# Substitutions in a minibinder designed against a 2'-5' RNA ligase family protein

The starting design was a 71-residue minibinder that laid its third and fourth helices against a 2'-5' RNA ligase family protein from Candidatus Manganitrophaceae. All structures and outcomes described here were computed, not measured.

Target sequence: MALNKCAVDIVLLPSEEIMDAALQMNQELLPHFEKKIVLDRNRCLPHLSLAMGALKEEDLPAAANFLEEIASYFPPIPLIFTGIDAGPIATGETVTAWKVDPTAVLQSLHETVFNRLSPLLTHDATAEGFIDFPDVAPASVDWVNRYPDAAAFARFSPHITLGIGALAPDRSFPPRGAASRLALCHLGNYCTCREILFETTLLG

Starting design: MEELEKLLLERVPRSDDPKETKEEVKEYIKSHGLDPKAVLSHLFRAVAENEENVEFVVVVIDVLIEMRRER

In silico complex, binder last:
Amino acid sequence: MALNKCAVDIVLLPSEEIMDAALQMNQELLPHFEKKIVLDRNRCLPHLSLAMGALKEEDLPAAANFLEEIASYFPPIPLIFTGIDAGPIATGETVTAWKVDPTAVLQSLHETVFNRLSPLLTHDATAEGFIDFPDVAPASVDWVNRYPDAAAFARFSPHITLGIGALAPDRSFPPRGAASRLALCHLGNYCTCREILFETTLLG
Amino acid sequence: MEELEKLLLERVPRSDDPKETKEEVKEYIKSHGLDPKAVLSHLFRAVAENEENVEFVVVVIDVLIEMRRER
């Protein structure tokens, strides 16, 4: 039998205060828009994507080792929020996100993660690799596979998705803070982070 | 410490050839017996002040990981 690959996202998970703020913003969106992204602390996590791809289950230990090595060299990453944007995603819905400044340290982490994990991450994810299978939009699969061309290196545009819809532009940003949690997450529909497969702490 | 940063930036060019850069960084670290944490602490401060150093930090981290695995 051919081994299925998991659709995965290597992410920063934000601080408790930023998580709380993201969950609150999501709760403000849900009454007014489609409930396709329902954030919580367990099954649909607020997160900042660093790299996406398909990963064989047998390669999970190697990916975890690479992430631990990276984490030993990077300090907690200050998150600098620059705006709140709403815009269409590949499936056609409008998504609201906090935009994060790709500071030099954050950019360095993204490029290091992408480069070190790229031998393990492939661009051939299928719907079967998502937690939500069979309820996975083709555009979600396509986004994971297009990540290198659309979102890596010079195109890195860090953000934290808050949910479907649009918020008033006068909303306050979350508290300033550093993110110290580096995680490998199993993806669901809309590229949501549905399960932590591995987590380590930026200690550097 | 600032002297270390200047030496690294001057000796390891910001170039299109990452293999050459990796070998120069590796040789510099070995020959001076540098502590990996001290090197990175300096570079992250330098990167915070100057975005053009991001690629150099990535290369240095690659080198440090590879050296740790080889030894």

The site comprised two helical stretches of the target and the loop residues Phe74 and Pro75. Binder Leu40, Leu64 and Ile65 gathered around target Tyr73, while binder Phe44 lay against the loop. Binder Val47, Glu51, Val54 and Val57 covered the area around target Ala104 and Ser108. Salt bridges joined binder Asp62 to target Arg116 and binder Arg69 to target Glu69, and binder Arg68 formed a hydrogen bond with target Ser72.

## Leucine in place of Phe44

With leucine in place of Phe44, predicted binding deteriorated relative to the starting design, which remained the incumbent, or best design so far. From the third helix, the phenylalanine had touched target Phe74, Pro75 and Val105, whereas the variant could not be placed reliably. The smaller leucine probably covered this nonpolar patch less well than a flat ring.

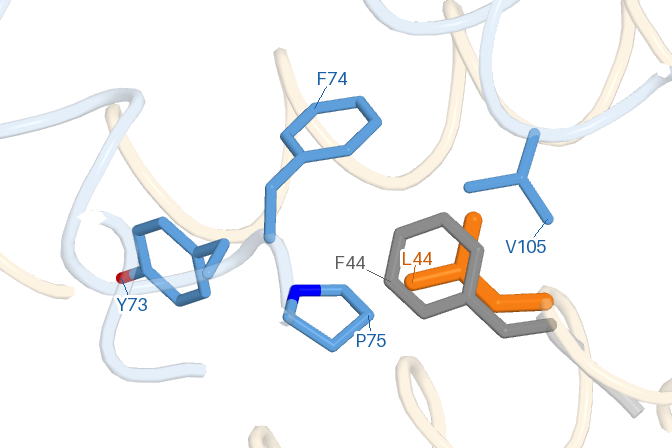
Leucine (orange) in place of binder Phe44 (gray), with target Tyr73, Phe74, Pro75 and Val105 in blue. Each close-up shows one of several predicted models, with close polar atoms joined by dashes; only those that persist from model to model count as bonds in the text.

## Alanine in place of Arg14

For alanine in place of Arg14, binding was expected to hold about level. Neither side chain at this loop position made a lasting contact with the target, consistent with the charge mattering little there. The substitution was not kept.

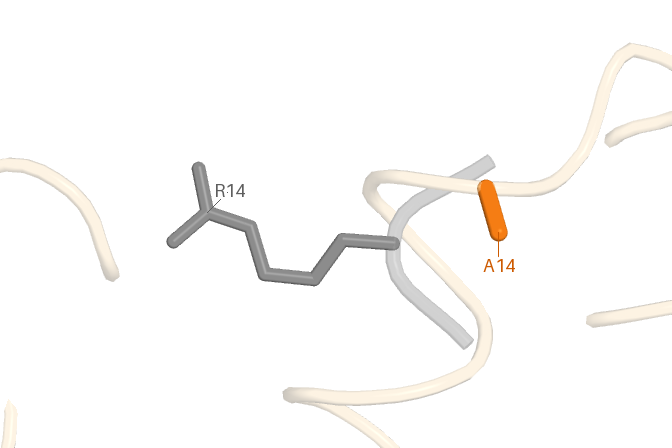
Alanine in place of binder Arg14, with the old binder overlaid on the new pose and no target residue close enough to draw.

## Lysine in place of Leu9

Calculations indicated that lysine in place of Leu9 favored complex formation. Neither residue, in the first helix, engaged the target consistently, so the contacts did not explain the gain. This design became the incumbent, and Lys9 was carried forward.

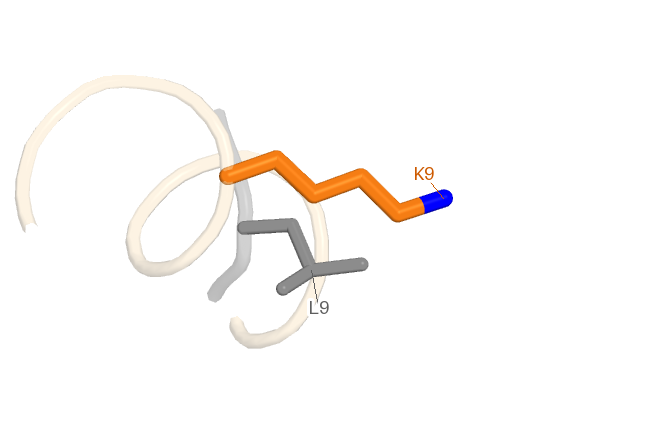
Lysine in place of binder Leu9, with the old binder overlaid on the new pose and no target residue nearby.

## Glutamate in place of Asp62

With glutamate in place of Asp62, modelled binding weakened against the incumbent. The aspartate, in the fourth helix, had paired with target Arg116, but glutamate only grazed target Asn115. Since the charge was unchanged, the salt bridge appeared to depend on side-chain length. Asp62 was retained.

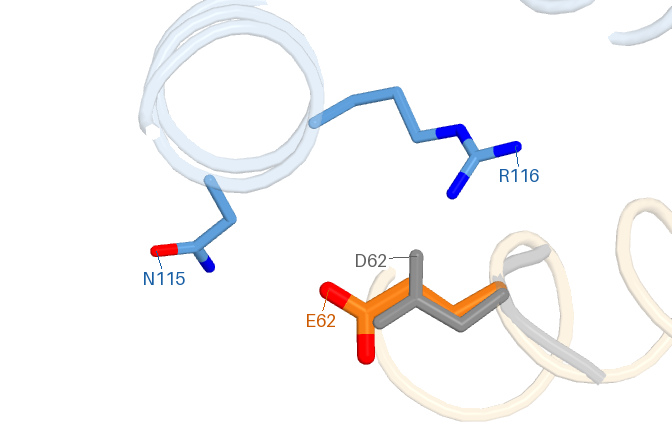
Glutamate in place of binder Asp62, with target Asn115 and Arg116.

## Alanine in place of Val58

For alanine in place of Val58, binding was expected to fall sharply. This fourth-helix valine had only brushed target Ser108, Glu111, Thr112 and Asn115, yet without it no dependable arrangement of the complex emerged. Such light contacts did not readily explain the loss, although valine may have filled space between the helices that alanine left empty. The incumbent stood.

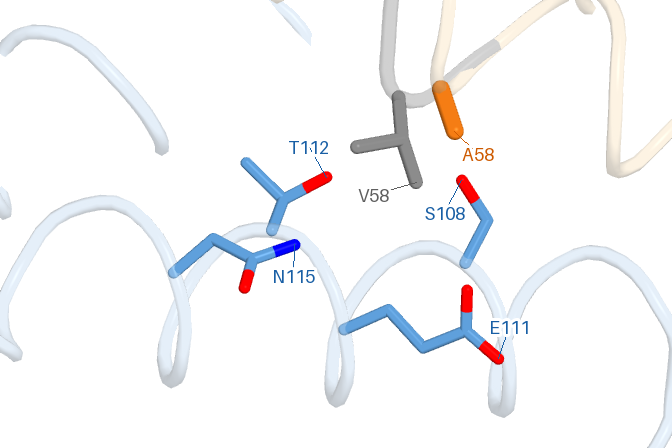
Alanine in place of binder Val58, with target Ser108, Glu111, Thr112 and Asn115.

## Proline in place of Val54, phenylalanine in place of Val58 and methionine in place of Ile61

Calculations indicated that proline, phenylalanine and methionine in place of Val54, Val58 and Ile61, respectively, strongly disfavored complex formation. Binder Val54 had rested on target Ala104, Gln107 and Ser108, and binder Ile61 on target Tyr73 and Phe74. The variant's placement was uncertain. Proline may have distorted the fourth helix, or phenylalanine crowded the surface that Val58 had skimmed, but the effects could not be separated. None was kept.

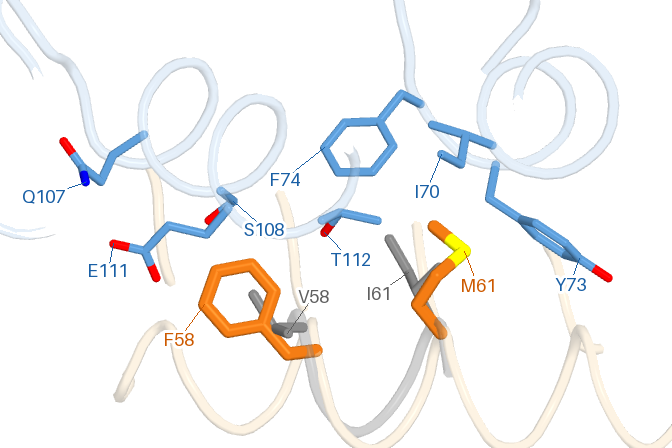
Methionine in place of binder Ile61 and phenylalanine in place of binder Val58, with target Ile70, Tyr73, Phe74, Gln107, Ser108, Glu111 and Thr112.

## Tyrosine in place of Val54

With tyrosine in place of Val54, predicted binding declined, and the incumbent stood. Tyrosine preserved contact with target Ala104 and Gln107, reached and hydrogen-bonded to target Glu111, and made a backbone hydrogen bond with target Ser108. Binder Val58 also settled against that serine, but binder Asp62 lost its salt bridge to target Arg116. The bulky ring may have shifted the helix, costing more than the added contacts supplied.

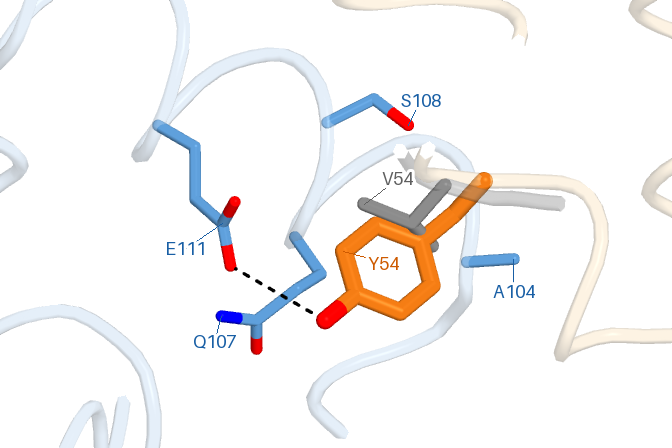
Tyrosine in place of binder Val54, with target Ala104, Gln107, Ser108 and Glu111.

## Leucine in place of Phe44, with Lys9 present

For leucine in place of Phe44, now alongside Lys9, binding was again expected to fall. The ring's contacts with target Phe74, Pro75 and Val105 gave way to a poorly defined complex. Lys9 evidently did not compensate, and Phe44 stayed.

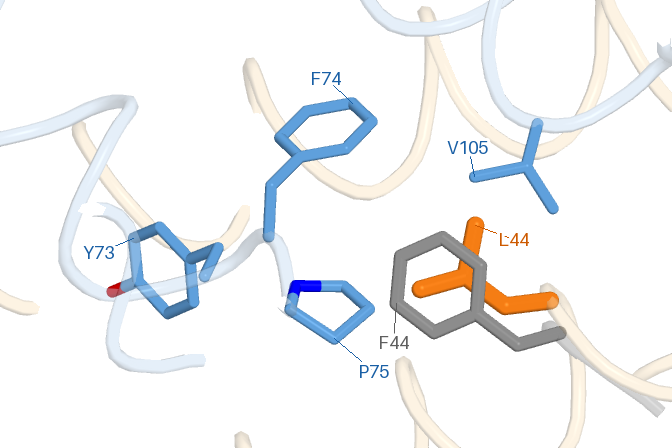
Leucine in place of binder Phe44, with target Tyr73, Phe74, Pro75 and Val105.

## Methionine in place of Phe44

Calculations indicated that methionine in place of Phe44 disfavored complex formation. Like leucine, it left the binder without a reliable position and was not kept. Both replacements were nonpolar, suggesting that target Phe74, Pro75 and Val105 suited the size and shape of an aromatic ring in particular.

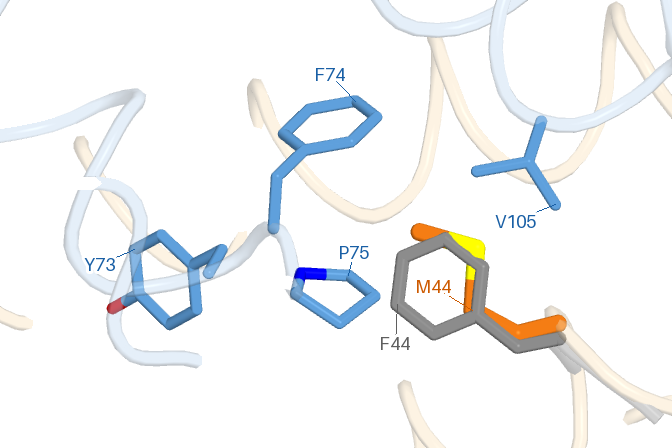
Methionine in place of binder Phe44, with target Tyr73, Phe74, Pro75 and Val105.

## Tyrosine in place of Leu40

With tyrosine in place of Leu40, computed binding deteriorated greatly. Leucine had extended from the third helix onto target Tyr73, whereas the variant's contacts could not be assigned with confidence. A rigid, hydroxyl-bearing ring may have been too bulky beside the target's own ring. The incumbent was unchanged.

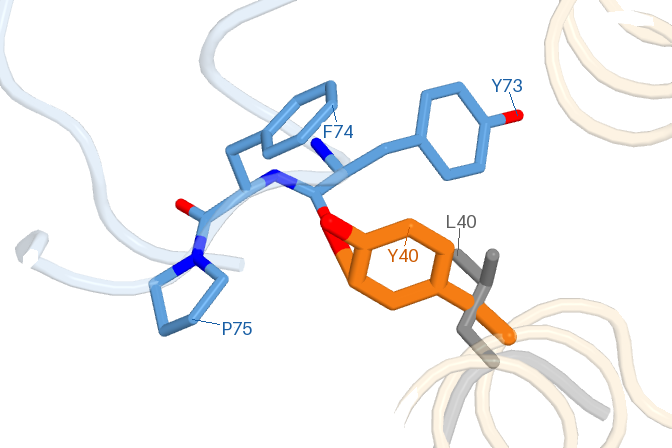
Tyrosine in place of binder Leu40, with target Tyr73, Phe74 and Pro75.

## Methionine in place of Leu40

For methionine in place of Leu40, binding was expected to rise. Methionine lay against target Tyr73 as leucine had, while binder Arg69 lost a contact with target Phe66. These contacts offered no clear explanation, though a flexible, unbranched chain may have fitted the ring better. This design, carrying Lys9 and Met40, became the incumbent.

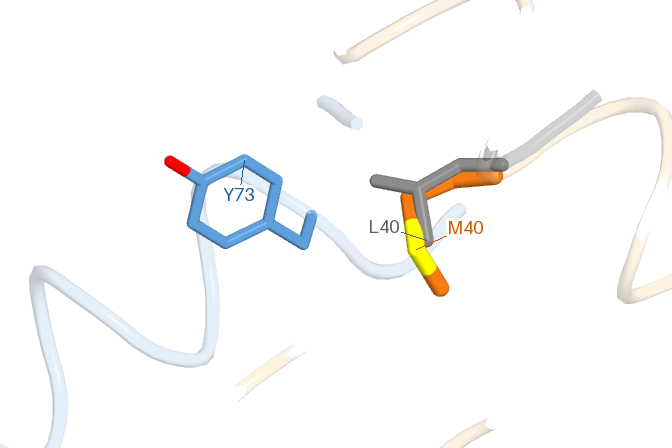
Methionine in place of binder Leu40, with target Tyr73.

## Proline in place of Ala48, asparagine in place of Asp62 and glutamate in place of Leu64

Calculations indicated that proline, asparagine and glutamate in place of Ala48, Asp62 and Leu64, respectively, strongly disfavored complex formation. Binder Ala48 had made no persistent target contact, but the aspartate had paired with target Arg116 and the leucine had touched target Tyr73. The variant had no trustworthy placement and was dropped. A disrupted third helix, a missing salt bridge and a charge replacing nonpolar packing were all plausible contributors.

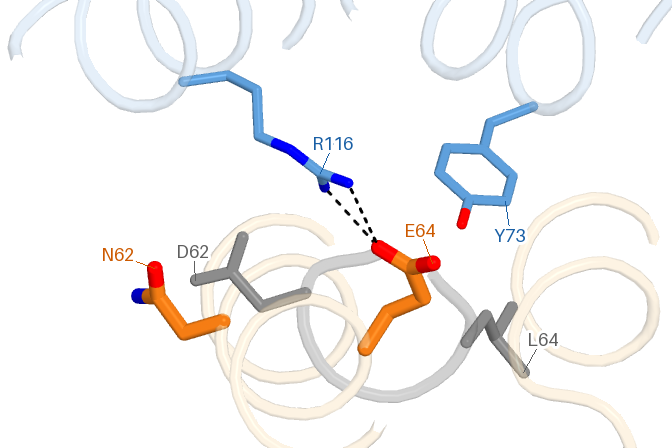
Glutamate in place of binder Leu64 and asparagine in place of binder Asp62, with target Tyr73 and Arg116.

## Serine in place of Ala48

With serine in place of Ala48, predicted binding held roughly steady. Neither residue maintained contact with the target, so this third-helix position seemed able to accept a small polar group. The incumbent kept its alanine.

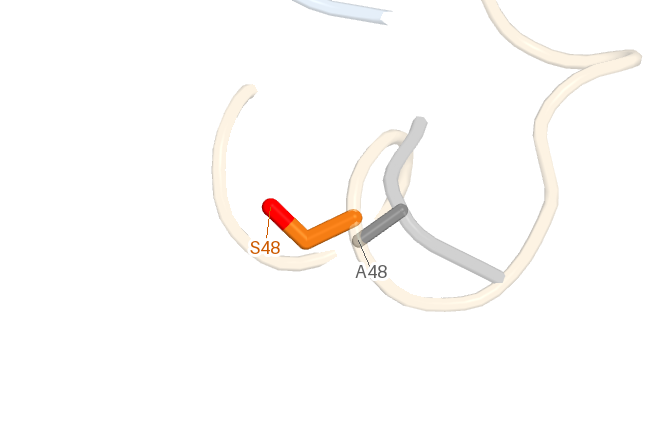
Serine in place of binder Ala48, with no target residue close enough to draw.

## Glutamine in place of Asp62

For glutamine in place of Asp62, binding was expected to fall. The neutral amide lost the salt bridge to target Arg116 and found no stable partner. Elsewhere, binder Arg69 regained contact with target Phe66, and binder Ile65 lost contact with target Glu69. Together with the glutamate result, this suggested a need for a short, probably charged side chain. Asp62 stayed.

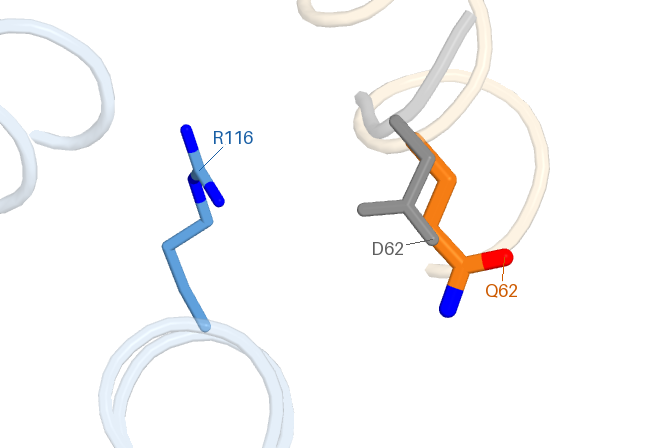
Glutamine in place of binder Asp62, with target Arg116.

## Alanine in place of Val47, valine in place of Ile61 and glutamine in place of Arg71

Calculations indicated that alanine, valine and glutamine in place of Val47, Ile61 and Arg71, respectively, strongly favored complex formation. Binder Ala47 only grazed target Ala104, where valine had rested, and binder Val61 kept the isoleucine's contacts with target Tyr73, Phe74 and Thr112. Binder loop position 71 had no regular target partner before or after. Binder Ile65 newly reached target Ile70, so the smaller side chains may have let the helices settle closer, but no single substitution could be credited. All three entered the new incumbent.

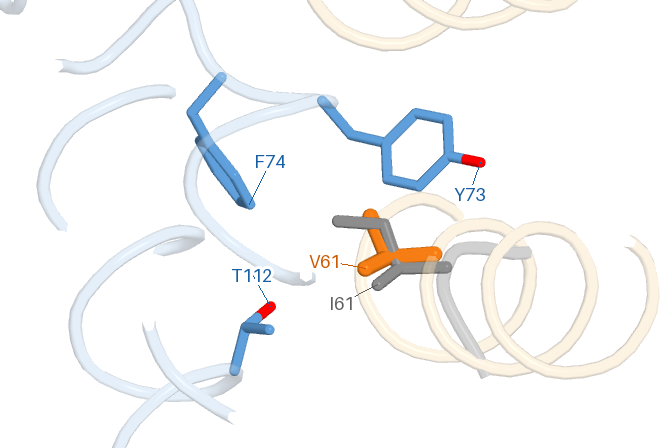
Valine in place of binder Ile61, with target Tyr73, Phe74 and Thr112.

## Arginine in place of Met40, asparagine in place of Phe44 and glutamine in place of Glu66

With arginine, asparagine and glutamine in place of Met40, Phe44 and Glu66, respectively, predicted binding deteriorated severely. The methionine had covered target Tyr73, and the phenylalanine target Phe74, Pro75 and Val105, while binder Glu66 had lacked a consistent contact. The variant could not be positioned reliably and was dropped. Polar groups facing a largely nonpolar patch were a likely cause, though the substitutions were not tested separately.

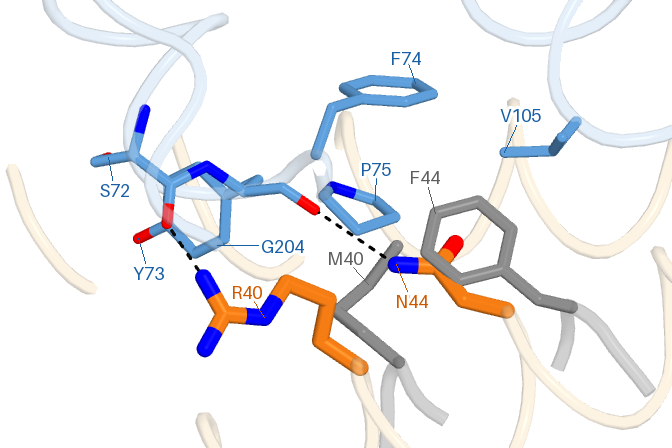
Asparagine in place of binder Phe44 and arginine in place of binder Met40, with target residues including Ser72, Tyr73, Phe74, Pro75 and Val105.

## The best design

The best design carried Lys9, Met40, Ala47, Val61 and Gln71. Its predicted binding was far better than that of the starting design, and its interface was modelled with confidence.

Final sequence: MEELEKLLKERVPRSDDPKETKEEVKEYIKSHGLDPKAVMSHLFRAAAENEENVEFVVVVVDVLIEMRREQ

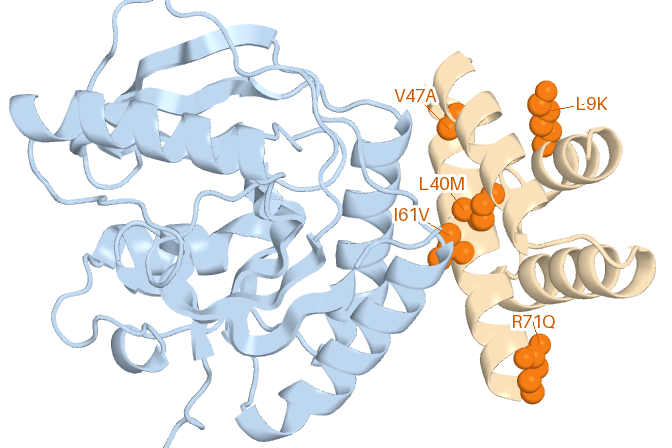
The whole final complex, with the target pale blue, the binder pale orange and side chains that differ from the start as orange spheres.

## What the predictions favored

The predictions favored a closely fitted nonpolar face over target Tyr73, Phe74 and Pro75. On the binder, this meant flexible methionine at position 40, aromatic phenylalanine at 44, and aliphatic residues at 61, 64 and 65. Compact valines at binder positions 54, 57 and 58 faced the target helix around Ser108. Aspartate was preferred at binder position 62, opposite target Arg116. Binder Arg68 and Arg69 supplied further polar links, although neither was varied. Binder Ala47, Val61 and Gln71 were favored as a set, and Lys9 helped without an evident contact.

The predictions argued against leucine or methionine at binder position 44, tyrosine at 40 or 54, alanine at 58, and glutamate or glutamine at 62. Combinations that put proline into an interface helix or polar residues onto the nonpolar face also fared poorly. Overall, side chains of fitting size and shape appeared to matter more than added bulk or extra hydrogen bonds.